Target, a DUF6968 domain-containing protein (possibly a single domain of it): MKRDEYVSIRKLSGVRGSGEAVDITVAVGIPYRDEKMDSWACPVKAEGLFKKLADQHGIDSWQAFRLCQKLVVSLLHDFLDKGGKLYIFGEDKEMTYEEIEEFF

Starting nanobody (VHH): QVQLVESGGGLVQPGGSLRLSCAASGFTFRDANMNWYRQVPGQGLEWVTSIDFFGLTDYADSVKGRFTVSRDNPKSTVSLQMNSLKPEDTGVYYCMAIEPGSKPKLHWGQGTQVTVSS

The predicted pose of the binder on its target:
Amino acid sequence: MKRDEYVSIRKLSGVRGSGEAVDITVAVGIPYRDEKMDSWACPVKAEGLFKKLADQHGIDSWQAFRLCQKLVVSLLHDFLDKGGKLYIFGEDKEMTYEEIEEFF
Amino acid sequence: QVQLVESGGGLVQPGGSLRLSCAASGFTFRDANMNWYRQVPGQGLEWVTSIDFFGLTDYADSVKGRFTVSRDNPKSTVSLQMNSLKPEDTGVYYCMAIEPGSKPKLHWGQGTQVTVSS
């Protein structure tokens, strides 16, 4: 299915403000034309944090994809805002807000 | 100081109805895309429905036909009418706003409990 095909995937390790460890996979999929909404839509996921995220809608495939990337950054920043810590999967170095913006 | 305050949750029998409301302040409501998410016990947050800045709605398959989202821009509120409720709909319902911009900002409410007794 086209919503299960992802083109940009990254794994992270997280620790919630509570101390709970969570493995996080963020991914952005292939933009598609949504005839019902007369827009382009792009799937996005943040496994570990969300069971399901809404597809992001844009004027064209470029914007829809870009909105998914921006959402991912916003979700990861929100995780930090709530007291969480993030690491590139398998690494000890804690990611900063700026590093998240640069890499996602 | 952005606030999203949900209300209208409660205990209801299967087949019943509830209407949730989310009052927003501290940002330009009419420009924001509004969302409802729910936290089901033992599961992560699950998208339920969205209503974007020009009023276009979308629904998760599990609630389509039973739930209706609406917004009232003059009152800065978004509402969720939930009909034909099932035990599976039990959870904490969160209002979430996405402010547009170069760096979209997410705002979450505190949540309101919905319990559908089985």
């Amino acid at each position: 299915m086209k919503r299960d095909e992802y083109v940009s995937i990254r794994k992270l390790s997280g620790v919630r403000g509570s101390g709970e460890a969570v493995d996080i996979t963020v991914a952005v999929g292939i933009p598609y034309r949504d005839e019902k909404m007369d827009s382009w839509a792009c799937p996005v996921k943040a496994e570990g944090l969300f069971k399901k995220l809404a597809d992001q809608h844009g004027i064209d495939s470029w914007q829809a994809f870009r909105l998914c990337q921006k959402l991912v950054v916003s979700l990861l920043h929100d995780f930090l805002d709530k007291g969480g810590k993030l690491y590139i999967f398998g690494e000890d170095k804690e990611m900063t807000y700026e590093e998240i913006e640069e890499f996602f | 100081q952005v606030q999203l305050v949900e209300s209208g949750g409660g205990l209801v029998q299967p087949g019943g109805s509830l209407r949730l409301s989310c009052a927003a302040s501290g940002f330009t409501f009419r420009d924001a895309n509004m969302n409802w998410y729910r936290q089901v016990p033992g599961q992560g947050l699950e998208w339920v429905t969205s209503i974007d800045f020009f009023g276009l709605t979308d629904y998760a398959d599990s609630v389509k036909g039973r739930f209706t989202v609406s917004r009232d821009n003059p009152k800065s509120t978004v509402s969720l009418q939930m009909n034909s409720l099932k035990p599976e709909d039990t959870g904490v319902y969160y209002c979430m706003a996405i402010e547009p911009g170069s760096k979209p900002k997410l705002h979450w409410g505190q949540g309101t409990q919905v319990t559908v007794s089985s």

Residues are numbered sequentially along each chain, with no antibody numbering scheme. All the structures and binding outcomes here come from computation, and none has been measured.

The site combines a target loop, around Phe50 to Ala54, with a helical face carrying Lys70, Leu71, Ser74, Leu75 and Asp78. The nanobody meets the loop with framework residues Tyr37, Gln43, Leu45, Glu46 and Trp47, while its Trp108 packs against target Phe50 and hydrogen-bonds to Asp78. In CDR3, Pro104 and Leu106 lie on the helix and Lys103 pairs with target Glu101. In CDR2, Leu56 rests on target Met37. Each step modifies the incumbent, the best design so far.

## Step 1: S102I

The S102I variant is predicted to bind the target less well than the starting design. Binder Ser102, in CDR3, only grazes target Lys70, and with isoleucine there the complex cannot be modelled with confidence. A branched hydrophobe may disturb the loop's shape, but that is an inference. Ser102 stays.

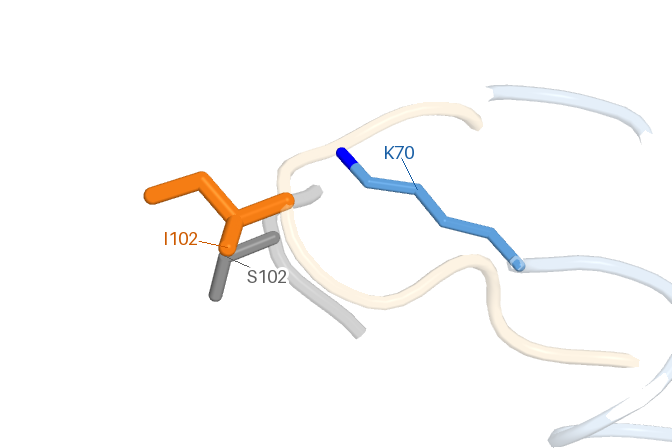
S102I beside target Lys70, with the old side chain in gray, the new one in orange and target residues in blue. Only one of the repeated predictions is pictured each time, with dashes for its possible hydrogen bonds; the text follows the consensus of the predictions, so the two can differ.

## Step 2: D58M and I98L

This variant's affinity is estimated to be close to the incumbent's. In CDR2, Met58 packs against target Met37 and His57, which the aspartate hardly reached. In CDR3, Leu98 gives up the isoleucine's faint contact with target Leu71. The effects may be small or may cancel, and neither substitution is kept.

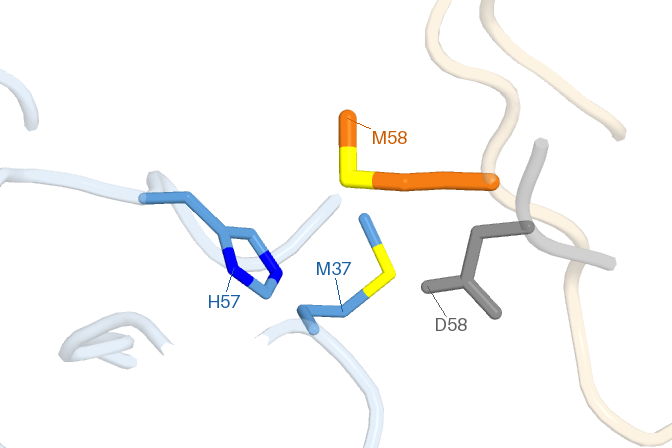
D58M with target Met37 and His57.

## Step 3: P104L

With P104L, the binder is predicted to outperform the incumbent by a wide margin. Binder Pro104 lies against target Lys70 and makes a backbone hydrogen bond to Ser74. Leucine preserves both and also reaches Leu71, so the gain plausibly comes from covering more of the helix's hydrophobic surface. This variant becomes the incumbent.

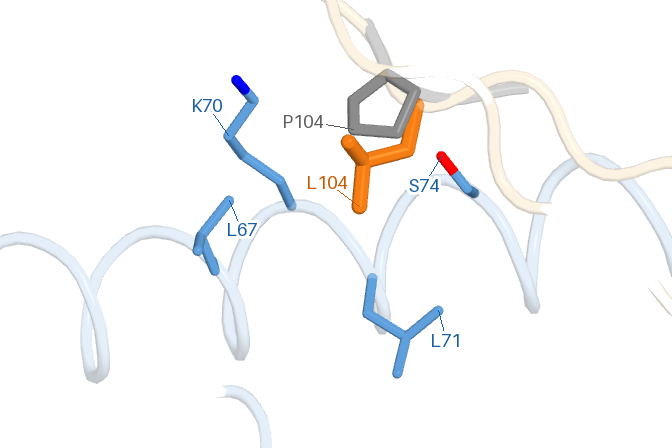
P104L with target Leu67, Lys70, Leu71 and Ser74.

## Step 4: S102G and L106E

The variant carrying S102G and L106E is expected to bind far more weakly, and no reliable pose emerges. Binder Leu106 normally sits on target Leu71, Ser74 and Leu75, an unfavorable place for a carboxylate, especially with target Asp78 nearby. Glycine at 102 could also loosen CDR3, so the blame cannot be divided. Both are discarded.

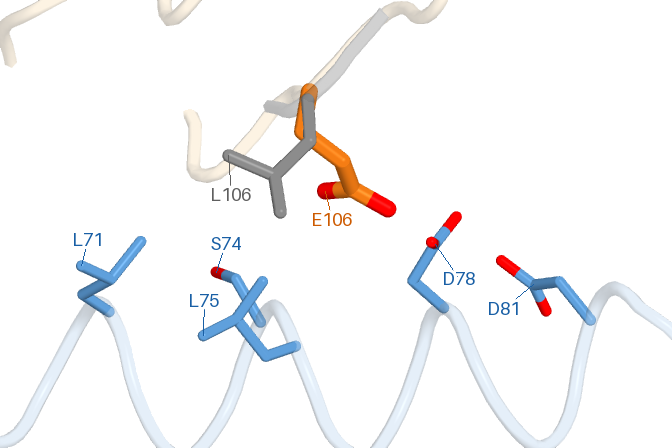
L106E, overlaid on the earlier design's pose, with target Leu71, Ser74, Leu75, Asp78 and Asp81.

## Step 5: L104F and L106F

The estimated affinity of this double substitution is far below the incumbent's. The two binder leucines cover the target helix from Lys70 to Leu75, and with phenylalanines the binding mode becomes uncertain. The side chains are still hydrophobic, which suggests that one or both rings have the wrong size or shape. The leucines remain.

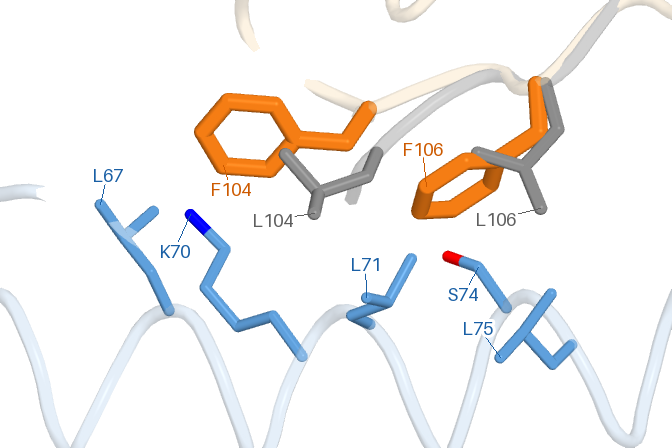
L104F and L106F, overlaid on the earlier design's pose, with target Leu67, Lys70, Leu71, Ser74 and Leu75.

## Step 6: G101S and L106T

With G101S and L106T, the binder underperforms the incumbent in the prediction. Thr106 stays against target Ser74 and hydrogen-bonds to Asp78, but lets go of Leu71 and Leu75. The backbone hydrogen bond to target Lys70 passes from binder residue 101 to Ser102. The new polar contact may be poor compensation for lost hydrophobic packing, though Ser101 could contribute too. Neither is adopted.

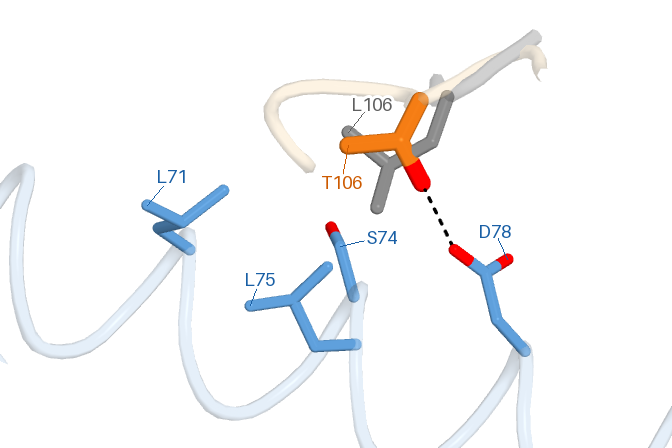
L106T with target Leu71, Ser74, Leu75 and Asp78.

## Step 7: L56G and G101Y

This variant is predicted to bind much worse, and its placement on the target is unresolved. L56G removes a CDR2 side chain that brushes target Met37. G101Y puts a large ring where the binder's backbone hydrogen-bonds to target Lys70. That turn may need glycine's flexibility, but the pair does not isolate the cause. The incumbent stands.

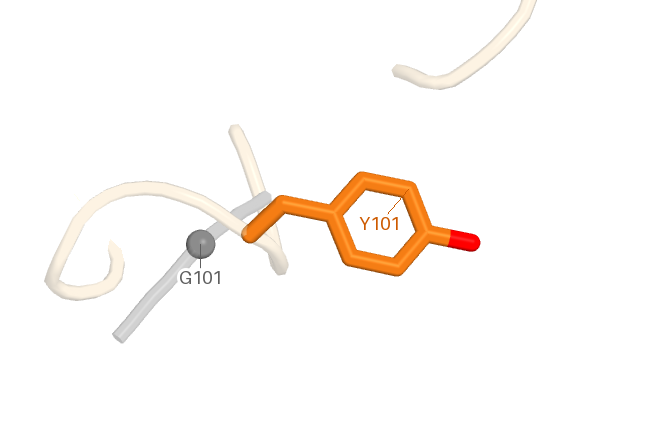
G101Y, with no target residue close enough to be drawn.

## Step 8: L56I and D58N

Affinity with L56I and D58N is estimated to be much lower than the incumbent's. Binder Ile56 packs against target Met37, which the leucine only skimmed. Asn58 removes a negative charge near target Asp34 and trades packing on Met37 for a hydrogen bond to His57. These changes look reasonable, and the contacts do not explain the drop. Both are set aside.

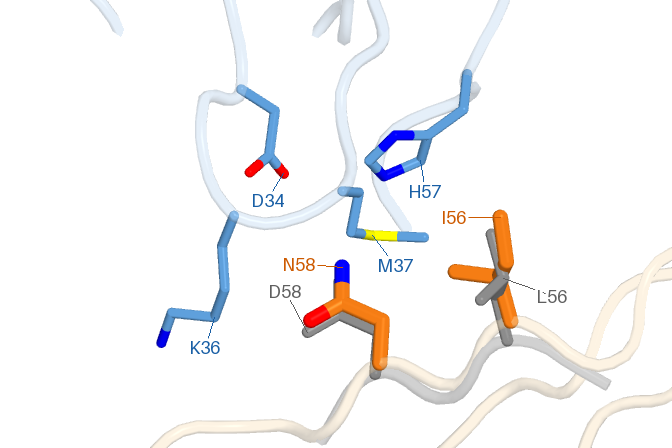
D58N and L56I with target Asp34, Lys36, Met37 and His57.

## Step 9: I98F

With I98F, the modelled binder falls far short of the incumbent. Phe98 packs against target Lys70 and Leu71, where isoleucine only grazed Leu71. However, binder Leu104 loses Leu71, and framework Leu45 loses a backbone hydrogen bond with target Lys52. The ring appears to displace better contacts than it creates, so Ile98 stays.

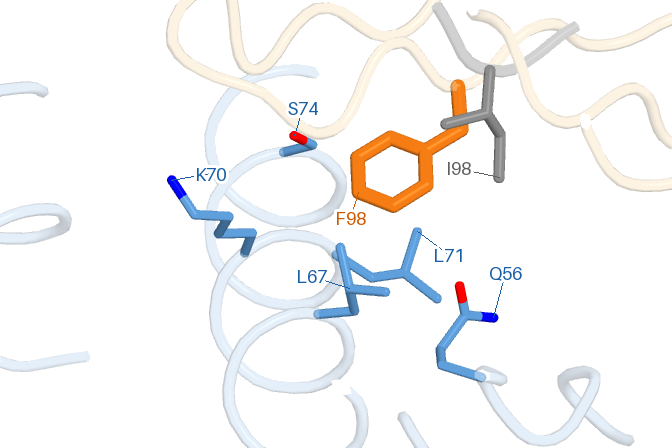
I98F with target Gln56, Leu67, Lys70, Leu71 and Ser74.

## Step 10: S102M and L106Y

The S102M and L106Y variant is expected to bind far less well, with no dependable pose to inspect. Tyrosine may be too bulky for binder Leu106's place on target Leu71, Ser74 and Leu75. Methionine also enlarges position 102, beside target Lys70, where isoleucine was already unfavorable. Either could be responsible, and neither is retained.

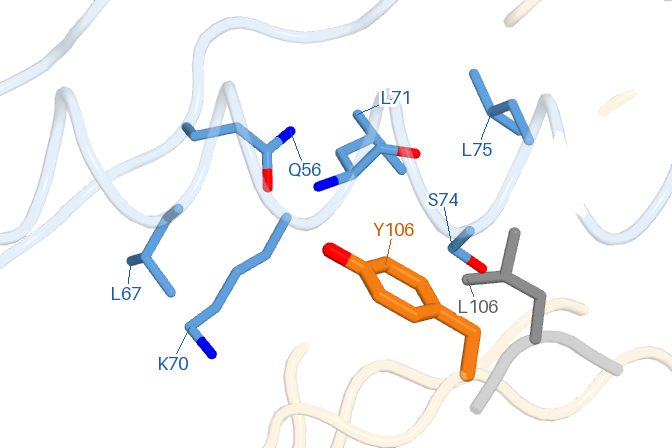
L106Y with target Gln56, Leu67, Lys70, Leu71, Ser74 and Leu75.

## Step 11: D58S and L104D

The estimated affinity for this pair is lower than the incumbent's. Binder Asp104 forms a salt bridge with target Lys70, but forfeits leucine's packing on Lys70 and Leu71 and the backbone hydrogen bond to Ser74. Ser58 no longer rests on target Met37 or holds any lasting contact. An exposed charge pair probably cannot repay these losses, and the incumbent is unchanged.

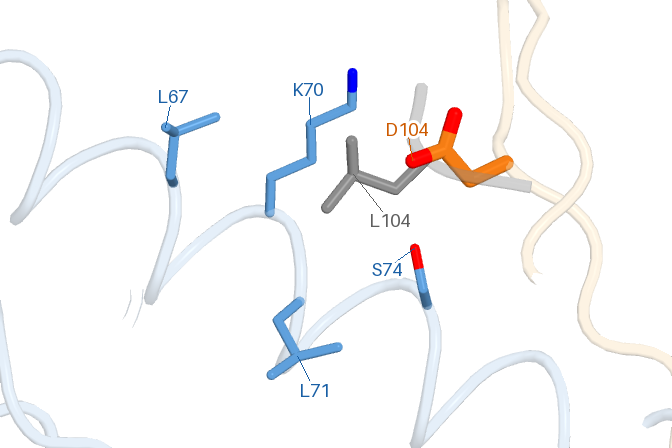
L104D with target Leu67, Lys70, Leu71 and Ser74.

## Step 12: F53Q and P100E

With F53Q and P100E, the binder is predicted to outperform the incumbent. Binder position 53, in CDR2, makes no lasting target contact as either residue. In CDR3, Glu100 just reaches target Leu67, whereas proline had no steady partner, and Ser102 gains a backbone hydrogen bond to target Lys70. Removing proline may let the loop settle better, though neither substitution is tested alone. Both carry forward.

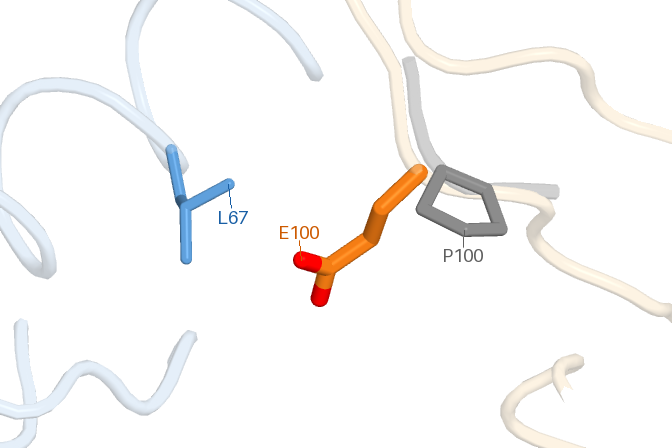
P100E with target Leu67.

## Step 13: L104I

The L104I variant is predicted to bind much more weakly. Locally little looks amiss: isoleucine keeps the packing on target Lys70 and Leu71 and the backbone hydrogen bond to Ser74, and adds packing on Ser74. Farther along, binder Trp108 loses its hydrogen bond to target Asp78. Branching close to the backbone may change how CDR3 sits on the helix. Leu104 is kept.

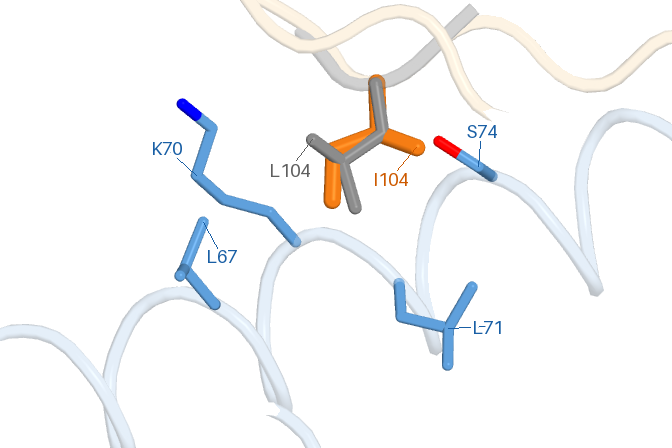
L104I with target Leu67, Lys70, Leu71 and Ser74.

## Step 14: L56K and D58E

This variant's affinity is estimated to be higher than the incumbent's. Binder Lys56 still packs against target Met37 and adds a hydrogen bond to its backbone, a good use of a long chain with a polar tip. Glu58 hydrogen-bonds to target His57, but gives up the aspartate's Met37 packing and salt bridge with Lys36, and lies near the like charges of Asp34 and Asp55. Asn58 also bonded to His57 in step 8, so that bond alone is an unlikely explanation. The pair enters the incumbent together.

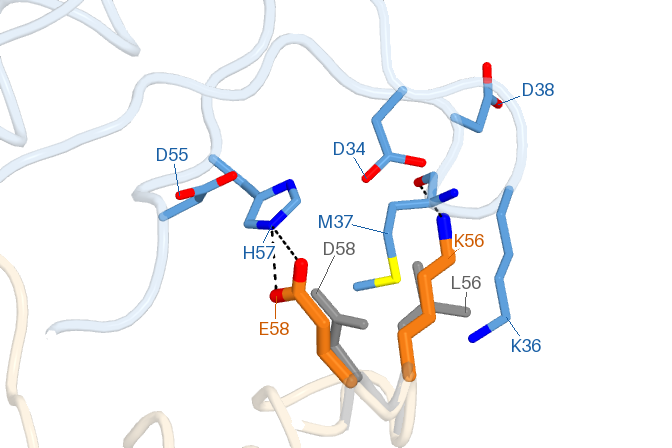
D58E and L56K with target Asp34, Lys36, Met37, Asp38, Asp55 and His57.

## Step 15: E100W

With E100W, predicted performance is far below the incumbent's. Tryptophan packs against target Leu67, which glutamate hardly reached, and binder Glu46 gains a salt bridge with target Lys51. Meanwhile binder Trp108 loses its bond to target Asp78, and binder Lys64 comes close to target Lys36, a like charge. Such distant changes suggest that the ring nudges the whole nanobody. Glu100 stays.

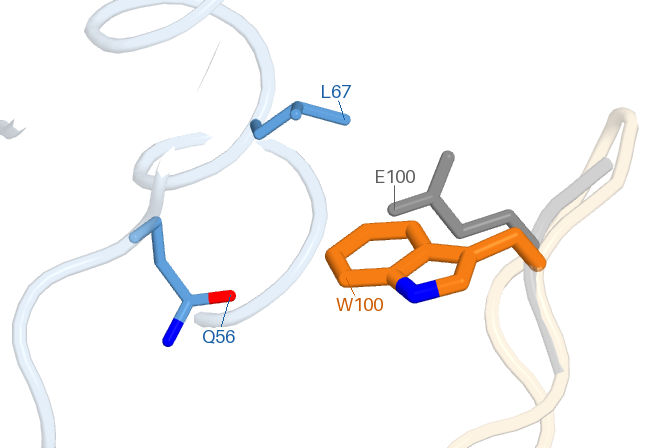
E100W with target Gln56 and Leu67.

## Step 16: S102T and L106A

The S102T and L106A variant is expected to bind far worse, and its pose shifts. Ala106 retains none of leucine's packing, offering only a backbone hydrogen bond to target Ser74. Thr102 and Gly101 no longer hydrogen-bond to target Lys70, and the binder's Lys103 salt bridge and Leu45 bond to target Lys52 also go. Binder Leu104 and Trp108 pick up target Leu67 and Leu75 respectively, as if the nanobody were sliding to fill a gap. Both substitutions are dropped.

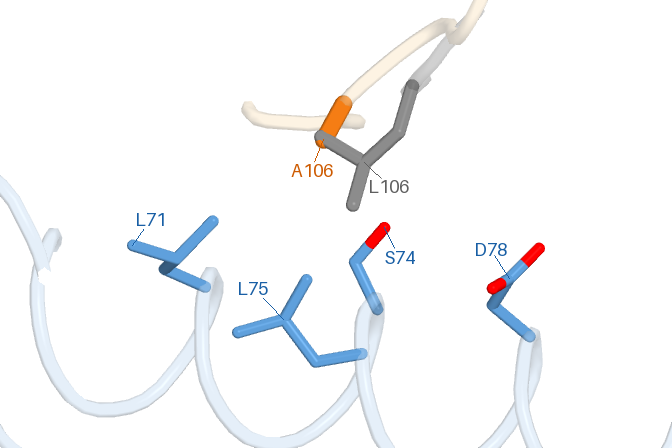
L106A with target Leu71, Ser74, Leu75 and Asp78.

## Step 17: E58Q and K103L

Estimated affinity with E58Q and K103L is below the incumbent's. Binder Gln58 keeps the hydrogen bond to target His57, packs against it and Met37, and removes a charge from an acidic neighborhood. Leu103 gives up the salt bridge with target Glu101 and only skims that residue and Lys70. The lost salt bridge is the likelier cost, though it is not isolated. Neither is kept.

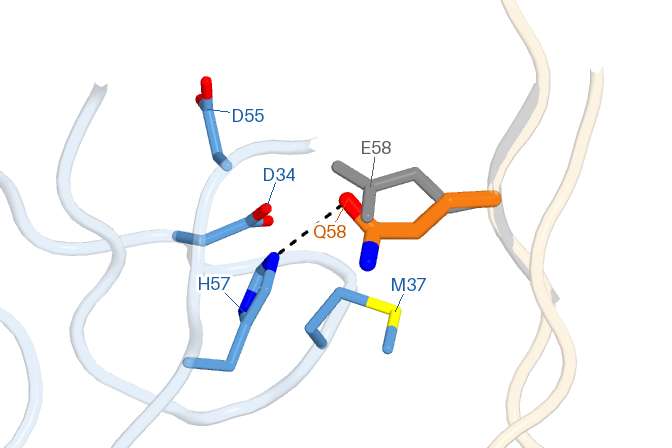
E58Q with target Asp34, Met37, Asp55 and His57.

## Step 18: G101D

With G101D, the binder is predicted to trail the incumbent by a wide margin. Aspartate loses glycine's backbone hydrogen bond to target Lys70 and finds no stable partner. Binder Glu58 gains packing on target Met37, but binder Lys103, Leu104 and Leu45 lose their links to target Glu101, Leu71 and Lys52, respectively. Together with the serine and tyrosine variants, this suggests that the loop's shape depends on Gly101, which stays.

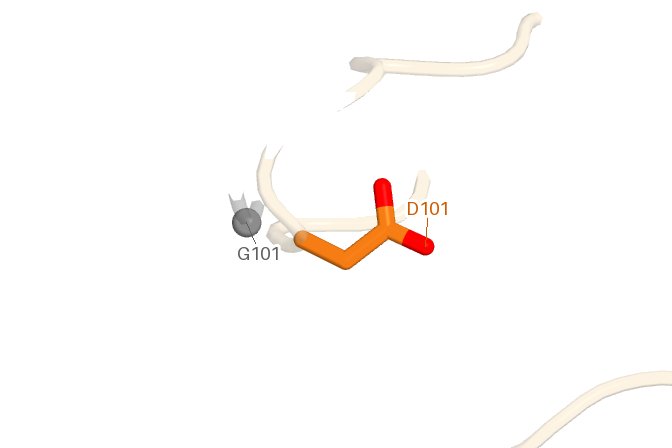
G101D, with no target residue near enough to be shown.

## The resulting design

The overall best is the step 14 design, carrying F53Q, L56K, D58E, P100E and P104L. It is predicted to bind far better than the starting nanobody, and its interface is modelled with confidence.

Final sequence: QVQLVESGGGLVQPGGSLRLSCAASGFTFRDANMNWYRQVPGQGLEWVTSIDQFGKTEYADSVKGRFTVSRDNPKSTVSLQMNSLKPEDTGVYYCMAIEEGSKLKLHWGQGTQVTVSS

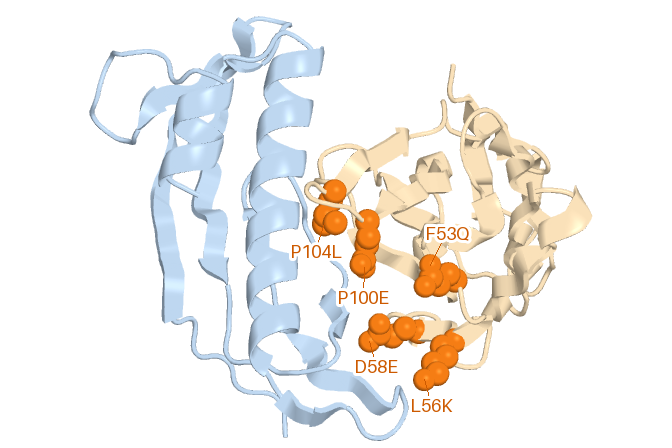
The final complex, with the target in pale blue, the binder in pale orange and side chains that differ from the start as orange spheres.

## What this target wants

The predictions favor leucines at binder positions 104 and 106, covering the target helix around Leu71 and Leu75. The evidence is cleanest at 104, where leucine is modelled as far better than either proline or isoleucine. Every replacement at 106 fares worse, though always alongside another substitution. The supporting loop appears to prefer Gly101 and a small Ser102, whose backbones bond to target Lys70, and a positive Lys103 facing target Glu101.

At the edges, the favored residues are polar and come in pairs: Lys56 with Glu58, reaching target Met37 and His57, and Gln53 with Glu100, which hardly contact the target. The framework contacts from Tyr37, Gln43, Leu45, Glu46 and Trp47 to the target loop, and from Trp108 to target Phe50 and Asp78, persist from start to finish, although substitutions there are untested.

The predictions argue against aromatic rings at binder positions 98 and 100, side chains at 101, and trading either helix-facing leucine for a polar or bulkier residue. They favor a new contact only when the rest of the interface survives it, particularly Leu104 on target Leu71, Leu45's backbone bond with target Lys52, and Trp108's bond to target Asp78.